# Substitutions in an antibody Fv against Pseudomonas prophage PSSB64-02

The target is Prophage PSSB64-02, from Pseudomonas.

Target sequence, possibly a single domain: MTLHQATIDEARDCARLFRLGRDIEGALKMVELIDRSMPLLGEMSAVDQAKGAQVLGEILACQERQDWIGLADWLEVEFVELF

Starting Fv, numbered sequentially along each chain: VH: EVQLVESGGGLVQPGGSLRLSCAASGFTFSNYTMNWVRQAPGKGLEWVGEINPKLFSYTTHYAESVKGRFTISRDDSKNSLYLQMNSLKTEDTAVYYCARDPFEFDGLNPTYEEEMPWGQGTTVTVSS VL: DIVMTQTPLSLSVTPGQPASISCKSSQSFDGILVSMSYNWVLQKPGQSPQRLIYEVSKRASGVPDRFSGSGSGTDFTLKISRVEAEDVGVYYCMQMLYGLTFGQGTKLEIK

Predicted complex (target, then binder):
Amino acid sequence: MTLHQATIDEARDCARLFRLGRDIEGALKMVELIDRSMPLLGEMSAVDQAKGAQVLGEILACQERQDWIGLADWLEVEFVELF
Amino acid sequence: EVQLVESGGGLVQPGGSLRLSCAASGFTFSNYTMNWVRQAPGKGLEWVGEINPKLFSYTTHYAESVKGRFTISRDDSKNSLYLQMNSLKTEDTAVYYCARDPFEFDGLNPTYEEEMPWGQGTTVTVSS
Amino acid sequence: DIVMTQTPLSLSVTPGQPASISCKSSQSFDGILVSMSYNWVLQKPGQSPQRLIYEVSKRASGVPDRFSGSGSGTDFTLKISRVEAEDVGVYYCMQMLYGLTFGQGTKLEIK
């Protein structure tokens, strides 16, 4: 299993936690997911790095406004597409 | 005013080492990827490598011709970029430029700039 | 590895006449994100390089409108509609997808 596929699987697992209303557990996993994703983005082109930063910014905005379903949507669609 | 100033060039023998510096001012150094580019006498531009900002874990990438011999680092508190060159060869003789990438990452908010500043260059001569 | 191949490698042009420089990439890069990565760089005699064209066709600040860029896929072109004496130097196509990749350079001289 590649690092990219593992990251996709973790993002989907994290999104499931948010959809189940397990917000605290989802948030803790998301911190780990983001931390592991930053060096992977560092291996990409500058354009893909900019796209990745924008996607992560939208995810964090969802968390700030407590939009857990929107956050799960971003993780399952836009975030996994980075990898 | 954006400025990049390279220093540390000089004459070294093959197999020797040299450390180049690039001092940055006039912009938020820590928000940008930085590049080293070289130009051998009478030849074209050749990318040497890059170092990403802290946001992307300071990841580095190198041209194949220098992998394993050159190391790029940065010190964001000193607004400085470095190139450590080891096991130098005569073909490493060149003017070395630092150049700023046009993407600024202010946190997760990227902006693309039309300016891509270059320094004036510092000369490295590898000769016996 | 991406290779950028420029033609011609040398131009000698009478002032007021047009010039055209071609750049071919060894890999096809289509789409809006890829177009943001293609540039033209000018190095005037005794000076550091400077970006002339970015995003395939956009002129950097202060670049006269006699310079134009175009292209897609693997083929990119820089045109100067009327060459002036101040245009002398070496022109490089440059791609920014994975680090920086330069063409071999085209030396422009005035007859």

All structures and binding outcomes described here are computed predictions, and none comes from an experiment.

## 1. Heavy F105L and light L97I

The variant combining heavy F105L with light L97I is predicted to bind far more weakly than the starting design, which remains the running best. Heavy Phe105, in CDR-H3, lies against Gln49, Ala50 and Ala53 of a target helix, while light Leu97, in CDR-L3, only grazes target Ser45 and Ala46. The variant cannot be placed reliably on the target. Loss of the ring is the likelier cause, although the two substitutions are not separated.

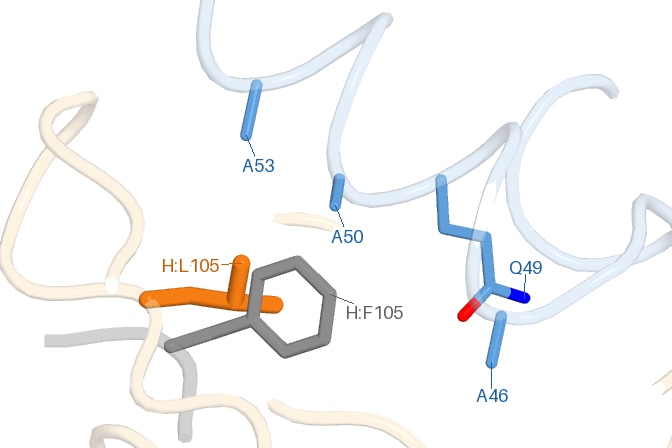
Heavy F105L, with the old side chain in gray, the new one in orange, and target Ala46, Gln49, Ala50 and Ala53 in blue. Each close-up shows one of several predicted models, with close polar atoms joined by dashes; the discussion ignores those that don't recur across predictions.

## 2. Heavy F105V

With heavy F105V alone, the Fv is predicted to bind far more weakly. No dependable bound structure emerges, so the contacts of valine are unknown. Target Ala50 and Ala53 have small side chains, leaving a surface that a broad ring can cover. Valine is also hydrophobic, but is probably too short to span it.

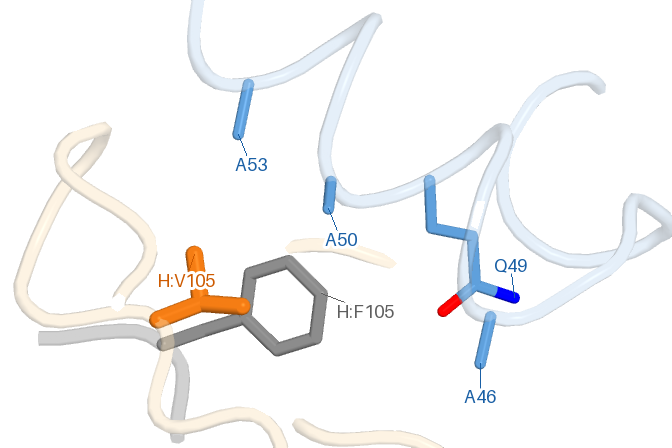
Heavy F105V beside target Ala46, Gln49, Ala50 and Ala53.

## 3. Heavy F103I and light Y98Q

Heavy F103I together with light Y98Q leaves predicted binding about the same, and neither is carried forward. In CDR-H3, heavy Phe103 contacts target Ala46, Val47 and Ala50, whereas isoleucine reaches only Ala46. In CDR-L3, light Tyr98 rests on the target loop residue Ser45, and glutamine makes no lasting contact. The lost contacts appear dispensable, at least in this combination.

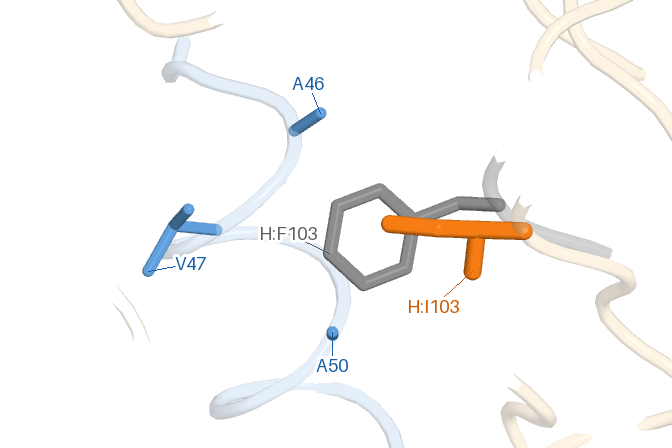
Heavy F103I with target Ala46, Val47 and Ala50.

## 4. Heavy F105R

The heavy F105R variant is predicted to bind much more weakly than the running best. Its position on the target is uncertain. Arginine replaces the ring over target Gln49, Ala50 and Ala53 with a flexible, charged side chain, which would be costly to bury against these uncharged residues.

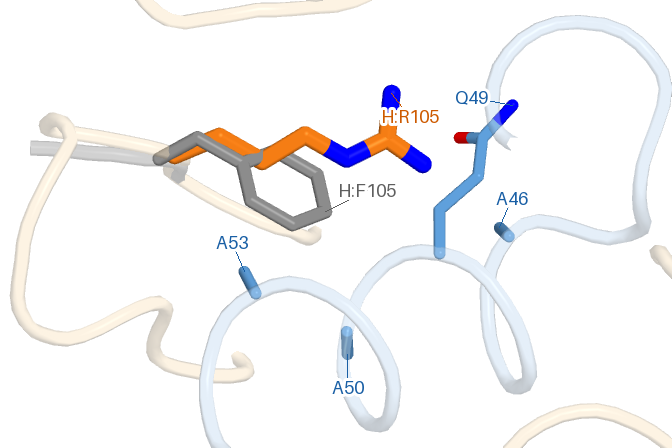
Heavy F105R, overlaid on the earlier design's pose, with target Ala46, Gln49, Ala50 and Ala53.

## 5. Heavy L108E

Heavy L108E gives an Fv that is predicted to bind far more weakly. Heavy Leu108, in CDR-H3, sits further along the same target helix, against Ala53, Leu56 and Gly57. The variant yields no trustworthy model of the complex. A plausible explanation is that this nonpolar patch offers a carboxylate nothing to replace the water it must shed.

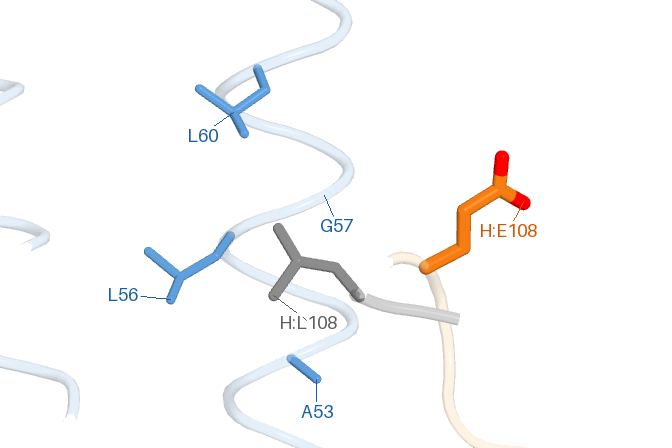
Heavy L108E, superimposed on the earlier design's pose, with target Ala53, Leu56, Gly57 and Leu60.

## 6. Heavy F103A

Carrying heavy F103A, the design is predicted to bind more weakly. Alanine removes the ring that meets target Ala46, Val47 and Ala50, and the resulting binding geometry is unresolved. Since isoleucine is tolerated in variant 3, this position seems to need some hydrophobic bulk, though not necessarily an aromatic ring.

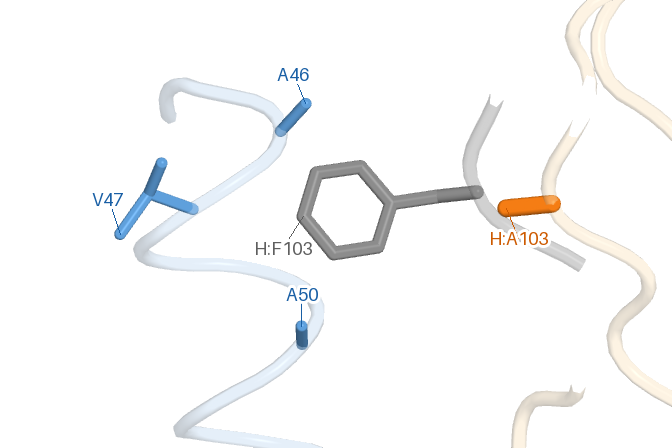
Heavy F103A next to target Ala46, Val47 and Ala50.

## 7. Heavy S57G and heavy F105S

When heavy S57G and heavy F105S are combined, the Fv is predicted to bind far more weakly. In the running best, heavy Ser57 of CDR-H2 touches target Pro39, and heavy Phe105 covers target Gln49, Ala50 and Ala53. The new contacts cannot be assigned with confidence. The outcome fits the other replacements of heavy Phe105, but glycine may also contribute by loosening CDR-H2.

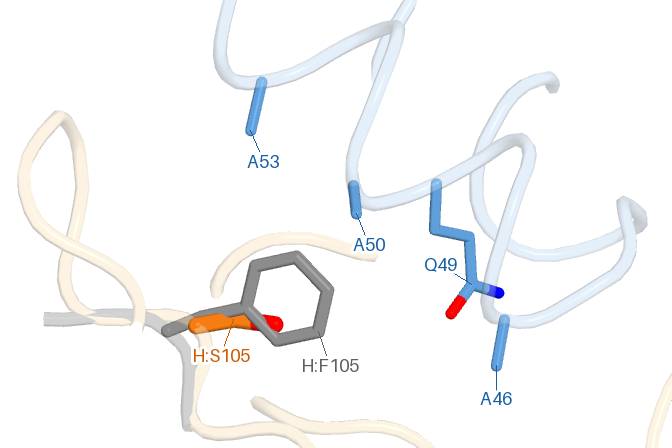
Heavy F105S, placed on the earlier design's pose, with target Ala46, Gln49, Ala50 and Ala53.

## 8. Heavy L108F

The heavy L108F variant is predicted to bind more tightly and becomes the running best. Leucine contacts target Ala53, Leu56 and Gly57, whereas phenylalanine contacts Met38, Ala53, Leu56 and Leu60. The larger ring thus reaches additional hydrophobic side chains and probably fills the patch more completely. A backbone-to-backbone hydrogen bond also appears between light Leu97 and target Ala46, and may add to the gain.

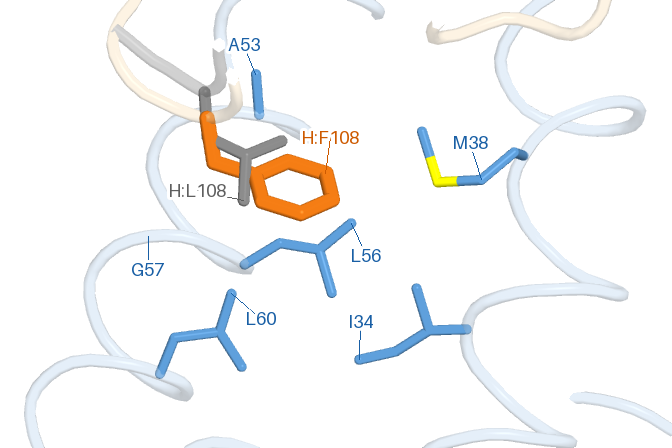
Heavy L108F among target Ile34, Met38, Ala53, Leu56, Gly57 and Leu60.

## 9. Heavy F108N

With heavy F108N, the design is predicted to bind far more weakly than the new running best. The ring against target Met38, Ala53, Leu56 and Leu60 gives way to a small polar amide, and the model settles on no clear binding mode. Taken with glutamate in variant 5, this suggests that the patch disfavors polar side chains whether or not they are charged.

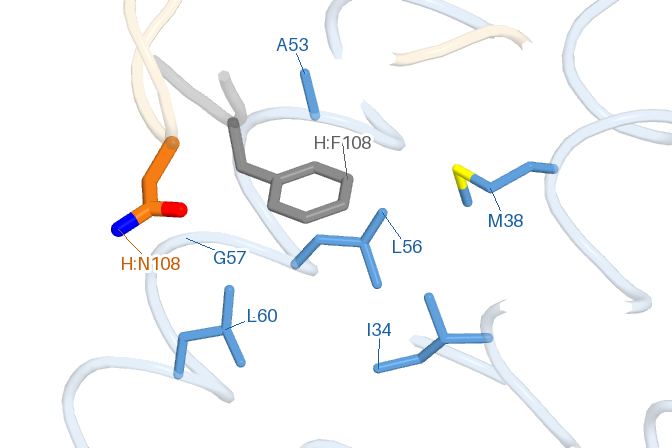
Heavy F108N with target Ile34, Met38, Ala53, Leu56, Gly57 and Leu60.

## 10. Heavy E114P

Heavy E114P makes no appreciable difference to predicted binding and is not retained. Neither glutamate nor proline at this CDR-H3 position keeps in contact with the target. That may explain why losing a charge and restricting the backbone have so little effect.

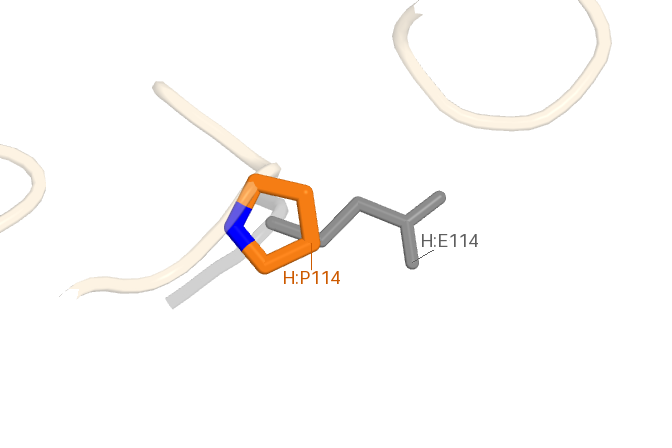
Heavy E114P, with no target residue near enough to be drawn.

## 11. Heavy T59S and light S37F

Pairing heavy T59S with light S37F produces a variant that is predicted to bind much more weakly. Heavy Thr59, in CDR-H2, rests against target Gly42 and hydrogen bonds to its backbone. Light Ser37, in CDR-L1, just brushes target Val47. Serine keeps the hydroxyl of threonine but lacks its methyl group, while phenylalanine may be too large for the space beside target Val47. With no reliable structure and neither substitution tested alone, the cause remains open.

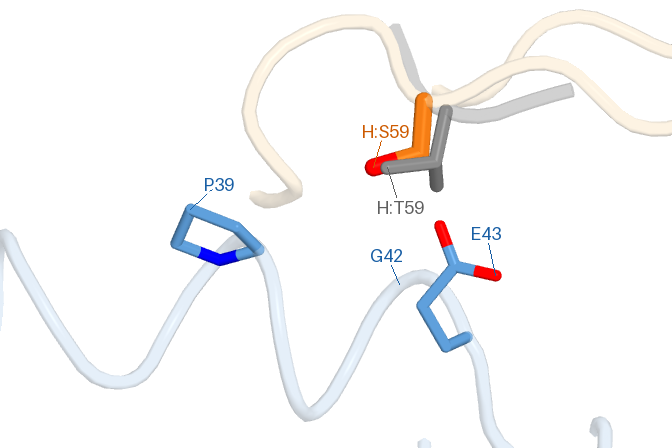
Heavy T59S near target Pro39, Gly42 and Glu43.

## 12. Light L33E and light S37E

The variant with light L33E and light S37E is predicted to bind more tightly, and both substitutions join heavy L108F in the running best. In CDR-L1, light Glu33 keeps the contact that leucine makes with target Val47, and light Glu37 now sits against that valine, which serine scarcely reaches. The methylene groups of glutamate can pack on a nonpolar residue while the carboxylate stays in water, which may account for the gain. No salt bridge is evident, and neither substitution can be credited individually.

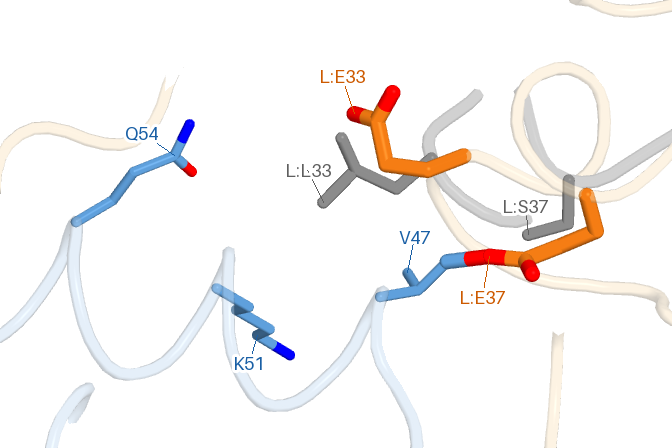
Light L33E and S37E with target Val47, Lys51 and Gln54.

## 13. Heavy L55Q and heavy F108R

Heavy L55Q plus heavy F108R yields an Fv that is predicted to bind far more weakly. Heavy Leu55, in CDR-H2, lies against target Met38, whereas glutamine only skims Met38, Ala53 and Leu56. Heavy Arg108 trades the ring's packing for marginal contacts with target Ala53, Gly57 and Glu64. Elsewhere, heavy Phe103 loses target Ala46, and heavy His61 gains a hydrogen bond to the backbone of target Gly42. Both substitutions remove hydrophobic cover from target Met38, so both may contribute to the loss.

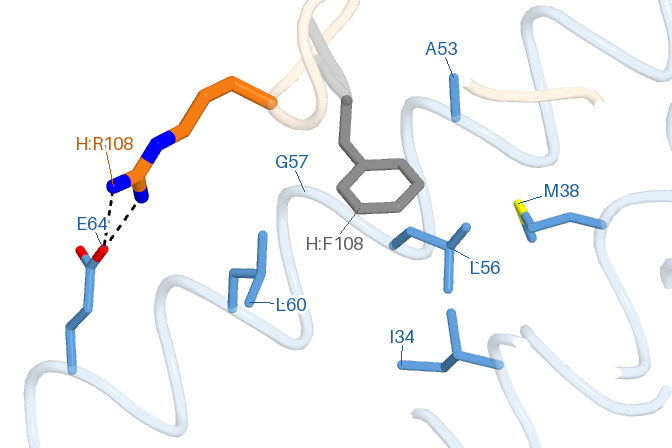
Heavy F108R with target Ile34, Met38, Ala53, Leu56, Gly57, Leu60 and Glu64.

## 14. Heavy F103W

With heavy F103W, the Fv is predicted to bind more tightly, and this variant becomes the running best. Phenylalanine contacts target Ala46 and Ala50 in the preceding design, while tryptophan contacts only Ala50, so the contacts do not explain the improvement. A benefit from greater hydrophobic bulk would fit the alanine and isoleucine variants, but remains an inference.

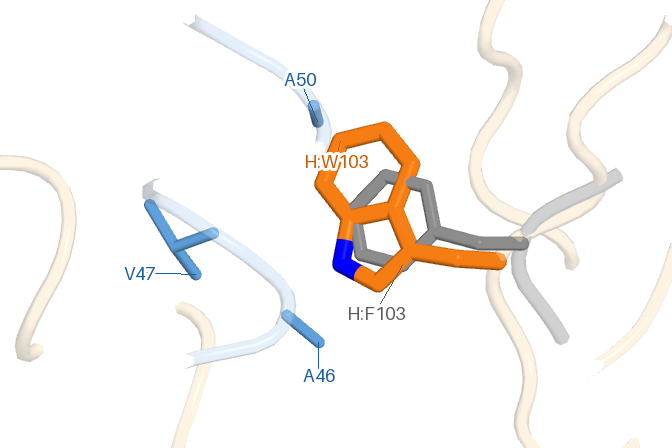
Heavy F103W beside target Ala46, Val47 and Ala50.

## 15. Heavy F56I

The heavy F56I variant is predicted to bind far more weakly and is not carried forward. Heavy Phe56, in CDR-H2, nestles among target Met38, Leu41, Gly42 and Gln49, all of which isoleucine meets only lightly. Heavy Asn52 and Thr59 also lose their hydrogen bonds to the backbone of target Gly42, and heavy Leu55 loses its packing on target Met38. A new hydrogen bond from heavy His61 to that glycine's backbone does not compensate. The ring probably both fills this site and positions the surrounding loop.

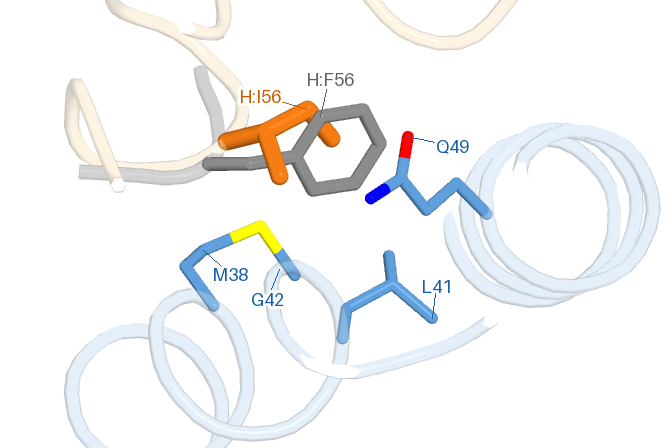
Heavy F56I among target Met38, Leu41, Gly42 and Gln49.

## Final design and what the predictions favor

The best design overall is variant 14, which carries heavy F103W, heavy L108F, light L33E and light S37E. It is predicted to bind far more tightly than the starting design, and its interface is modelled with confidence.

Final sequence: VH: EVQLVESGGGLVQPGGSLRLSCAASGFTFSNYTMNWVRQAPGKGLEWVGEINPKLFSYTTHYAESVKGRFTISRDDSKNSLYLQMNSLKTEDTAVYYCARDPWEFDGFNPTYEEEMPWGQGTTVTVSS VL: DIVMTQTPLSLSVTPGQPASISCKSSQSFDGIEVSMEYNWVLQKPGQSPQRLIYEVSKRASGVPDRFSGSGSGTDFTLKISRVEAEDVGVYYCMQMLYGLTFGQGTKLEIK

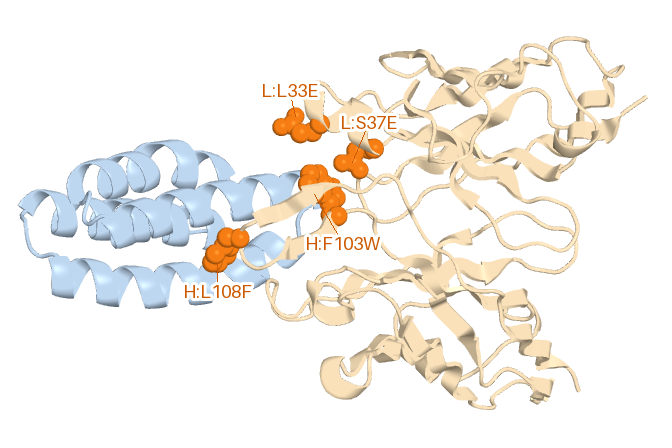
The whole final complex, with the target in pale blue, the binder in pale orange and the side chains that differ from the start as orange spheres.

The predictions favor aromatic heavy-chain residues against a helical, largely nonpolar target surface. Heavy Phe56 occupies the site around target Met38 and Leu41, heavy Phe105 covers target Gln49, Ala50 and Ala53, and heavy Phe108 reaches from target Met38 to Leu56 and Leu60. At heavy position 103, over target Ala50, tryptophan is the best residue tested.

Polar contacts accompany this core. Heavy Asn52 and Thr59 hydrogen bond to the backbone of target Gly42, and the heavy framework residue His61 to target Glu43, although no variant isolates their value. Beside target Val47, glutamates at light positions 33 and 37 are favored as a pair. Heavy position 114 and light position 98 appear more permissive.

The predictions disfavor aliphatic replacements for the rings at heavy positions 56 and 105, charged or polar side chains at heavy 105 and 108, and shortening heavy 103 to alanine.